# Fitting a minibinder to a YdhG-like domain

The site on this bacterial YdhG-like domain-containing protein posed a problem of mixed chemistry. Its strands and loops set tyrosine rings, an isoleucine and a proline among lysines, an aspartate and other polar groups. A binder had to cover nonpolar surface without leaving charges or hydrogen-bonding groups buried and unpaired.

Target sequence: MKEETIETYIQKFPENIQEILKRVREIILSCNTELEETIKYGIPTFILHGNLVHFAAYKKHLGFYPDPSGVEAFKDKLEGYTISKGGIQFLYTESIPYDLIAEITLFRVKENIEKAQKKSV

Starting minibinder, 66 residues: SDLLAEIARMLRKYSPEILEDYRNGDISLEMGRRILREHQEDEDDPEVKRLFERFLERLEEIARRR

In silico complex, binder last:
């Protein structure tokens, strides 16, 4: 089996879910022009000086994985969502908060850039 | 079924990747466990769920050794 791109991953799902996944992918990519996209751990993964964020489609929810720092930094805006230390669930039957996904991704972009700059010094 | 064999091959393919990324600080243990747990919870086939559970156990063993 070859699940080698985010595009082929998305194509496996029903069309209404594909629309959501395509939108999430575009929003994440728009946060920085140097992001690389790949598949890790069987799910869409974005790279900028290491792992940045991931997402995955499940039967009833989208899983978004911005690392524990991304969840903690946005804890107040995440009230009402099911969260864990490293992940957030967004139900397909509710509005997907695309602007919040962008905010969290931008935070993680800043974190990874700053971390990489400190290591280069 | 052949689906179970395919899933087992996927888990073997990604297991070294998770281990390497954890050792390099590229994925936290908590994020890795959450991703795998959600895959397991979304799966209806009990044999596939057991494969995910065994992989989660291996990841936790590696984390304890540090």
């Amino acid at each position: 089996m070859k699940e080698e791109t985010i595009e082929t991953y998305i194509q496996k799902f029903p069309e209404n879910i594909q629309e959501i996944l395509k939108r999430v992918r575009e929003i994440i990519l728009s946060c920085n022009t140097e992001l690389e996209e790949t598949i890790k751990y069987g799910i869409p993964t974005f790279i900028l000086h290491g792992n940045l964020v991931h997402f995955a489609a499940y039967k009833k929810h989208l899983g978004f994985y911005p690392d524990p720092s991304g969840v903690e930094a946005f804890k107040d805006k995440l009230e009402g969502y099911t969260i864990s230390k490293g992940g957030i669930q967004f139900l397909y039957t509710e509005s997907i908060p695309y602007d919040l996904i962008a905010e969290i991704t931008l935070f993680r972009v800043k974190e990874n850039i700053e971390k990489a700059q400190k290591k280069s010094v | 079924s052949d689906l179970l064999a395919e899933i087992a091959r996927m888990l073997r393919k990604y297991s070294p990747e998770i281990l390497e990324d954890y050792r390099n600080g590229d994925i936290s243990l908590e994020m890795g466990r959450r991703i795998l747990r959600e895959h397991q919870e979304d799966e209806d086939d009990p044999e596939v769920k057991r494969l995910f559970e065994r992989f989660l156990e291996r990841l936790e063993e590696i984390a304890r050794r540090r």

All structures and binding outcomes described here were computed, and none was measured. Each step changed the working design, meaning the best design up to that point. At first this was the starting sequence, for which the prediction found no reliable placement on the target.

## Step 1: M31H

With M31H introduced, the predicted affinity of the binder for the target fell. A flexible, nonpolar side chain in the binder's second helix became a polar ring. Neither version was placed reliably, so no contacts could explain the loss, and the change was dropped.

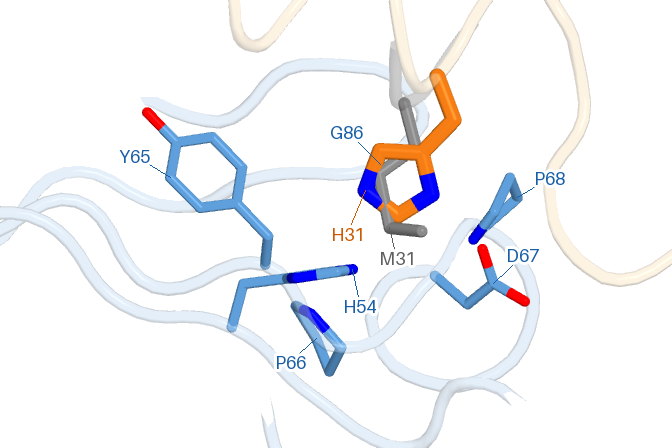
Binder change M31H, with the old side chain gray, the new one orange and target residues H54, Y65, P66, D67, P68 and G86 blue. Dashes in these pictures mark polar contacts in a single prediction; the description keeps to bonds found in a majority of the models.

## Step 2: I35L

Under I35L, the computed affinity of this binder moved downward. Leucine kept the size and nonpolar character of this second-helix residue but shifted its branch point. With both poses uncertain, the cause stayed unknown, and I35 was retained.

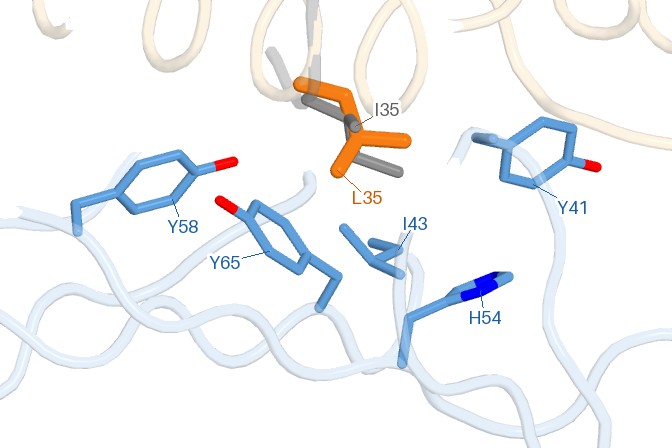
Binder change I35L beside target Y41, I43, H54, Y58 and Y65.

## Step 3: E38K

Under E38K, predicted affinity for the target went down. The change reversed a charge on the second helix. An added lysine might have been unwelcome near a lysine-rich site, but there was no dependable pose to support that reading. The binder kept E38.

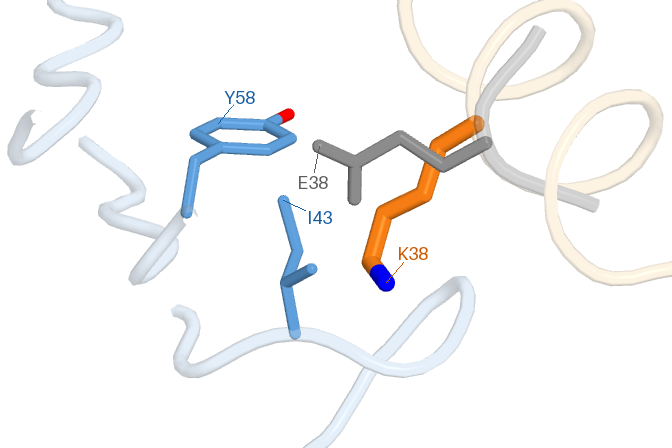
E38K near target I43 and Y58, with the old binder laid onto the new pose.

## Step 4: D42L

D42L on the binder lowered predicted binding relative to the working design. A small acid at the end of the second helix gave way to a larger hydrophobic group. The binder's placement remained unresolved, and the change was set aside.

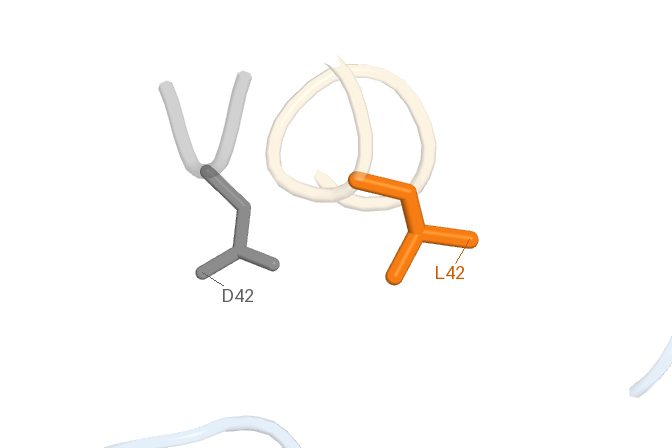
D42L, with the old binder laid onto the new pose and no target residue close enough to draw.

## Step 5: E17I

With E17I introduced, modelled affinity fell. This first-helix position lost its charge and its side chain's ability to form hydrogen bonds. Again there were no trustworthy contacts to compare, and the starting sequence remained the working design.

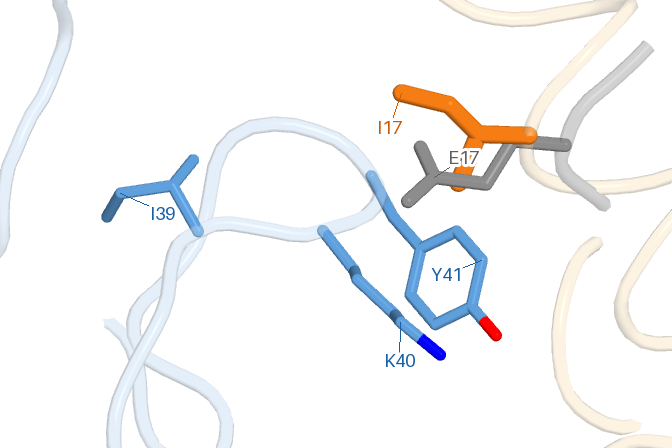
Binder change E17I beside target I39, K40 and Y41.

## Step 6: D26I

Under D26I, the binder's predicted affinity moved upward. The complex now had a well-defined pose, in which I26, in the loop between the binder's first two helices, made a backbone hydrogen bond to target N51.

That bond did not require an isoleucine side chain, so the benefit was probably indirect. Removing the charge or adding a branched residue may have favored a loop shape that suited the target. D26I was carried forward.

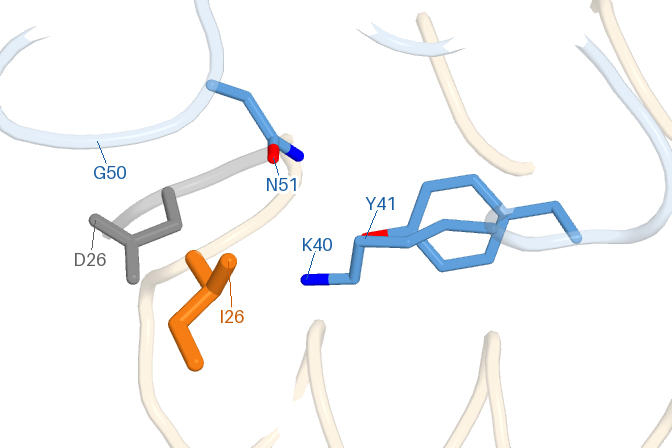
Binder change D26I near target K40, Y41, G50 and N51.

## Step 7: E17Y/E30Q/I35T

Under E17Y/E30Q/I35T, computed affinity for the target went down sharply. In the working design, binder E17 had lain against target Y41 and hydrogen-bonded to its backbone. On the second helix, E30 had touched target P68 and K85, while I35 had nestled among target Y41, I43 and Y65.

The variant had no reliable pose and was discarded. A smaller, polar threonine plausibly suited that nonpolar cluster poorly, but the three effects could not be separated.

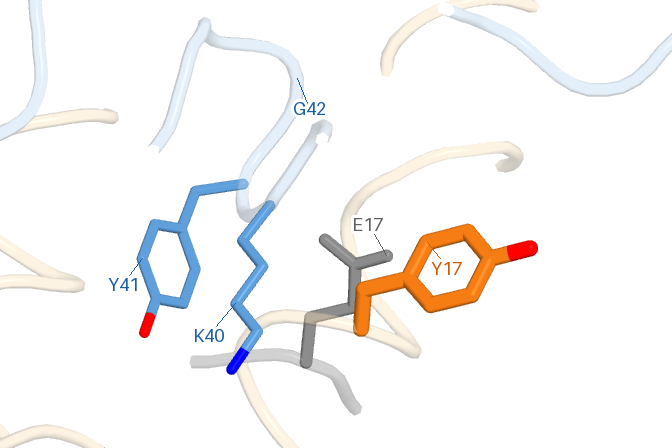
Binder change E17Y beside target K40, Y41 and G42.

## Step 8: M31E

M31E on the binder left predicted binding far below that of the working design. Methionine had rested against target Y65, D67, P68 and G86, whereas with glutamate the placement became uncertain. A likely reason was the cost of partly burying a carboxylate next to the target's acidic D67. The change was rejected.

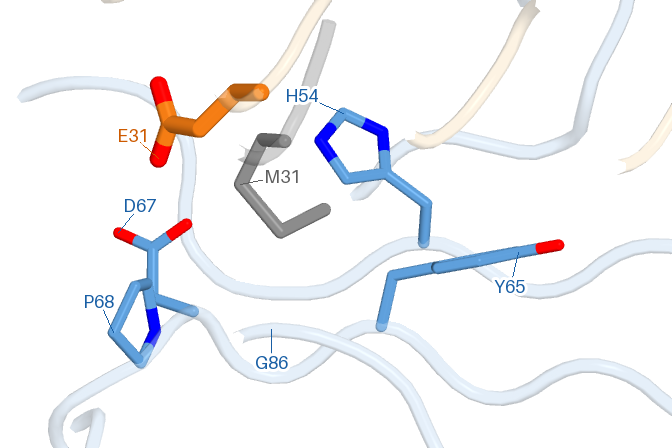
Binder change M31E among target H54, Y65, D67, P68 and G86.

## Step 9: I27L

With I27L introduced, the expected affinity held about steady. Either isomer at this binder loop position leaned on target Y41, suggesting some tolerance for shape in a nonpolar contact. Elsewhere, binder I35 lost its contact with target Y65. With no clear gain, the working design kept I27.

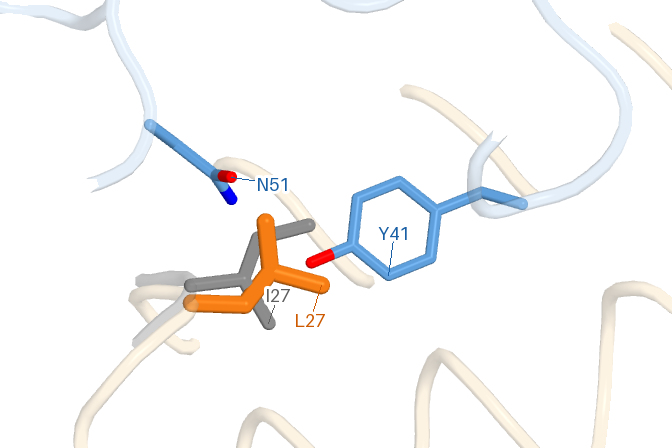
Binder change I27L beside target Y41 and N51.

## Step 10: I35K

Under I35K, the modelled affinity of this binder moved steeply downward. Isoleucine had fitted against target Y41, I43 and Y65, and the lysine variant could not be placed with confidence. That largely nonpolar patch probably offered little to repay stripping water from a charged amine. I35 stayed.

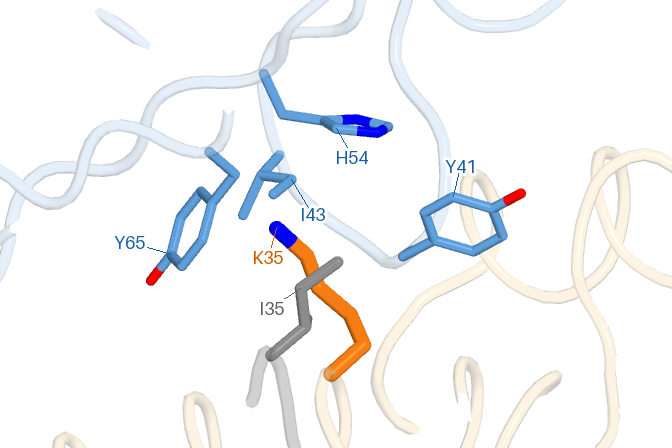
I35K near target Y41, I43, H54 and Y65, with the variant laid onto the earlier design's pose.

## Step 11: M31T/H39M/E43Y

Under M31T/H39M/E43Y, predicted affinity went down by a large margin. Binder M31 had contacted target Y65, D67, P68 and G86. Farther along the second helix, H39 had hydrogen-bonded to the backbone of target Y41 and to target Y58, against which it also rested. E43, in the binder's following loop, had only grazed target K59.

The combination lost the defined pose and was dropped. This step alone could not assign the damage to any one change.

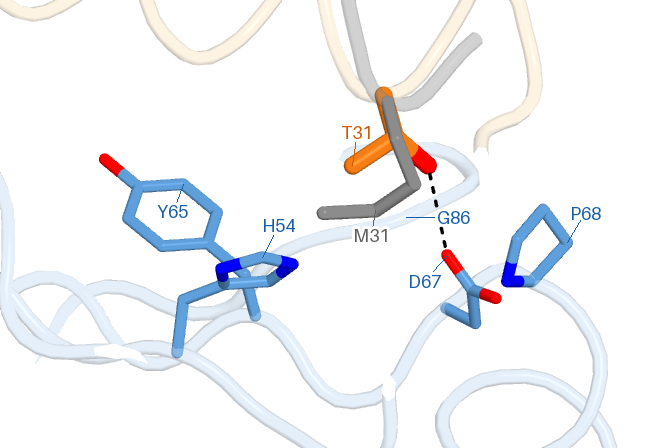
Binder change M31T, from the triple variant, near target H54, Y65, D67, P68 and G86.

## Step 12: I27S

I27S on the binder reduced computed binding compared with the working design. Isoleucine had covered part of target Y41, and with serine the pose was no longer dependable. Since leucine had been tolerated, this loop position appeared to need nonpolar bulk more than one exact shape. Serine was not adopted.

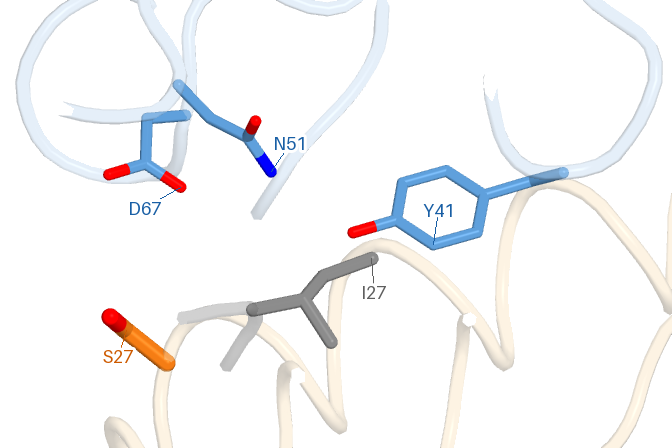
I27S near target Y41, N51 and D67, with the variant laid onto the earlier design's pose.

## Step 13: I18V/I26T/H39W

With I18V/I26T/H39W introduced, predicted affinity fell heavily. Binder I18, in the first helix, had touched target Y41, the backbone of binder I26 had bonded to target N51, and binder H39 had bridged target Y41 and Y58.

No credible placement survived. Valine shortened a nonpolar contact, threonine made the loop more polar, and tryptophan may have crowded its neighbors. Any of these could have contributed, and none was kept.

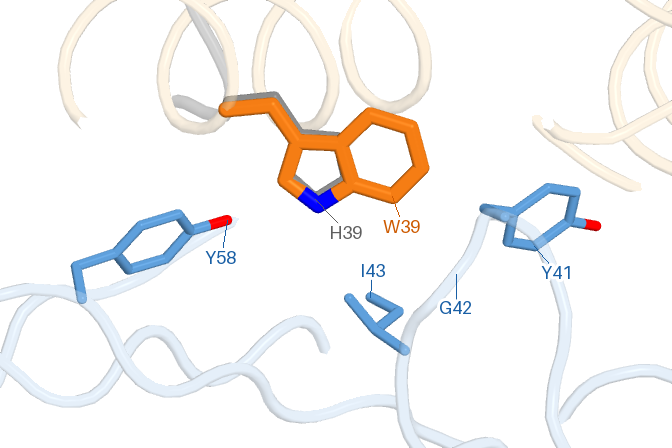
Binder change H39W beside target Y41, G42, I43 and Y58.

## Step 14: D44Y

Under D44Y, the binder's expected affinity moved downward. D44, in the loop after the second helix, had formed a salt bridge with target K59, and the tyrosine variant had no settled pose. A neutral ring could not replace that charge pairing, which probably explained the decline. The aspartate remained.

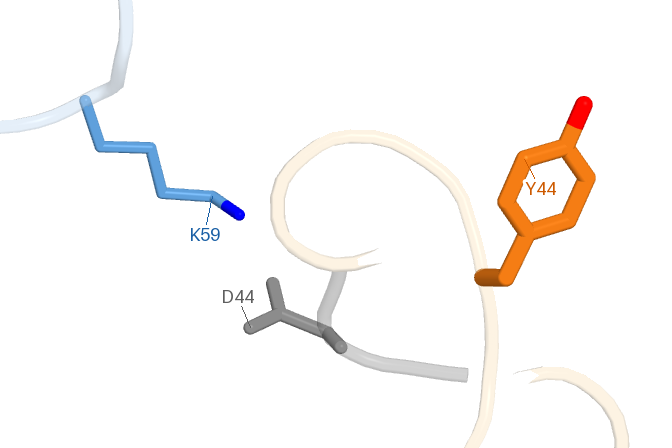
D44Y near target K59, with the variant laid onto the earlier design's pose.

## Step 15: M31T

Under M31T alone, predicted affinity for the target went up greatly. Methionine's contacts with target Y65, D67, P68 and G86 gave way to a hydrogen bond from threonine to D67. Nearby, binder S28 gained contact with target P68, and binder R34 with target G86.

A small, neutral hydroxyl-bearing residue apparently paired with the acid while letting its neighbors settle closer. That reading also fitted the losses with bulkier histidine and negatively charged glutamate. M31T joined D26I in the working design, and the decline in step 11 now pointed to the accompanying changes or to their combination.

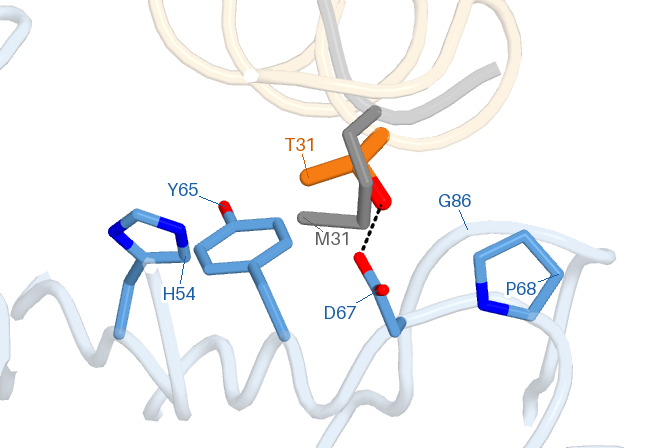
Binder change M31T among target H54, Y65, D67, P68 and G86.

## Step 16: S28A/E30A/E38D

S28A/E30A/E38D on the binder left modelled binding roughly level with the working design. In the binder loop, A28 touched target P68 as serine had. On the second helix, A30 kept contact with target K85 but lost P68. Binder D38 still lay against target Y58 and Y65 and hydrogen-bonded to Y65, but lacked glutamate's bonds to target H61 and Q89.

Those longer-reaching contacts seemed dispensable, although opposing effects could have cancelled. The changes were not carried forward.

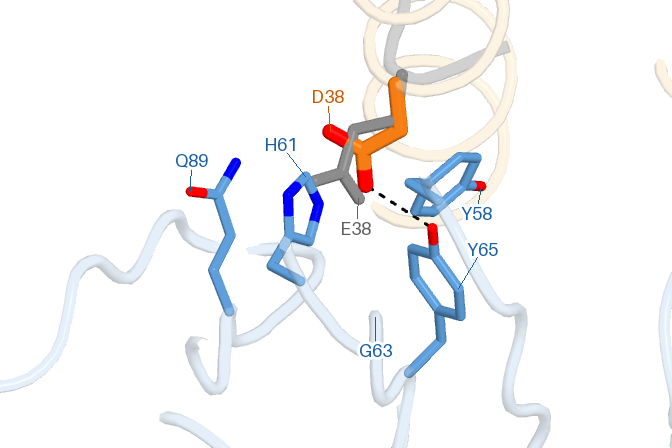
Binder change E38D beside target Y58, H61, G63, Y65 and Q89.

## Step 17: Y14V/E17Q/H39M

With Y14V/E17Q/H39M introduced, the predicted affinity of the binder rose. On the first helix, V14 kept tyrosine's contact with target Y41 but not with G42. Binder Q17 preserved glutamate's contacts with target K40 and Y41, including the bond to the Y41 backbone. Binder M39 gave up histidine's hydrogen bonds and only brushed target Y41, I43 and Y58, while binder E38 gained packing against target Q89.

These contacts did not readily explain the gain, and no single change could be credited. All three were kept. H39M had thus proved compatible with T31 here, making E43Y the leading, though unproven, suspect in step 11.

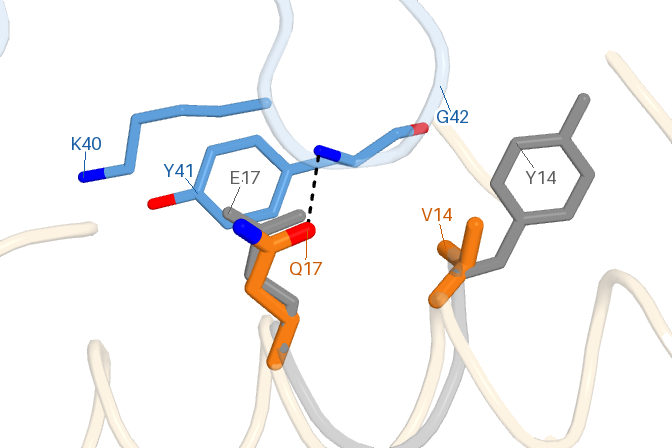
Binder changes E17Q and Y14V beside target K40, Y41 and G42.

## The resulting design: Y14V/E17Q/D26I/M31T/H39M

The design from step 17 was the best overall, with a confidently modelled interface and predicted binding far above that of the start.

Final sequence: SDLLAEIARMLRKVSPQILEDYRNGIISLETGRRILREMQEDEDDPEVKRLFERFLERLEEIARRR

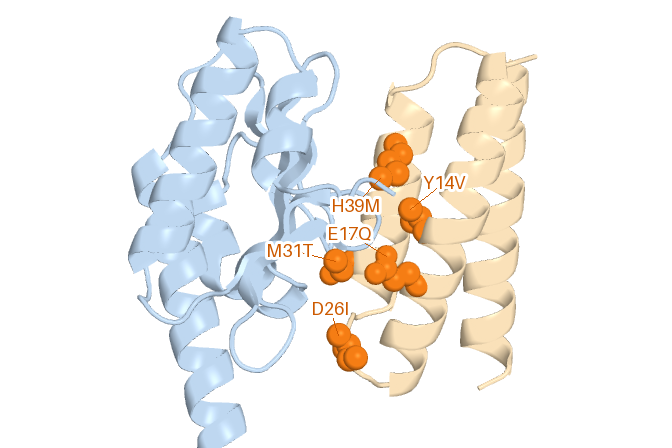
The whole final complex, with the target pale blue, the binder pale orange and side chains that differ from the start as orange spheres.

## What the predictions favored

The predictions favored surrounding target Y41 with nonpolar side chains at binder positions 14, 18 and 27. Polar groups edged that patch: binder Q17 bonded to the backbone of target Y41, and binder D21 bonded to the same tyrosine and paired with target K40. Isoleucine was preferred to aspartate at binder position 26, whose backbone met target N51.

On the second helix, the models favored isoleucine at 35, against target I43 and Y65, and an acid at 38, against target Y58 and Y65. Binder E30 and R34 covered the target loop from S84 to G86. Small, neutral threonine was the best residue tried at 31, although in the final model binder S28 supplied the hydrogen bond to target D67, so size may have mattered as much as the hydroxyl. Binder D42 engaged target K59 through backbone hydrogen bonds, and binder D44 held it in a salt bridge.

The predictions disfavored histidine or glutamate at binder position 31, lysine at 35, serine at 27 and tyrosine at 44. E17I, I35L, E38K and D42L also lowered predicted binding, but were tried only before a reliable pose existed, so their structural causes remained open.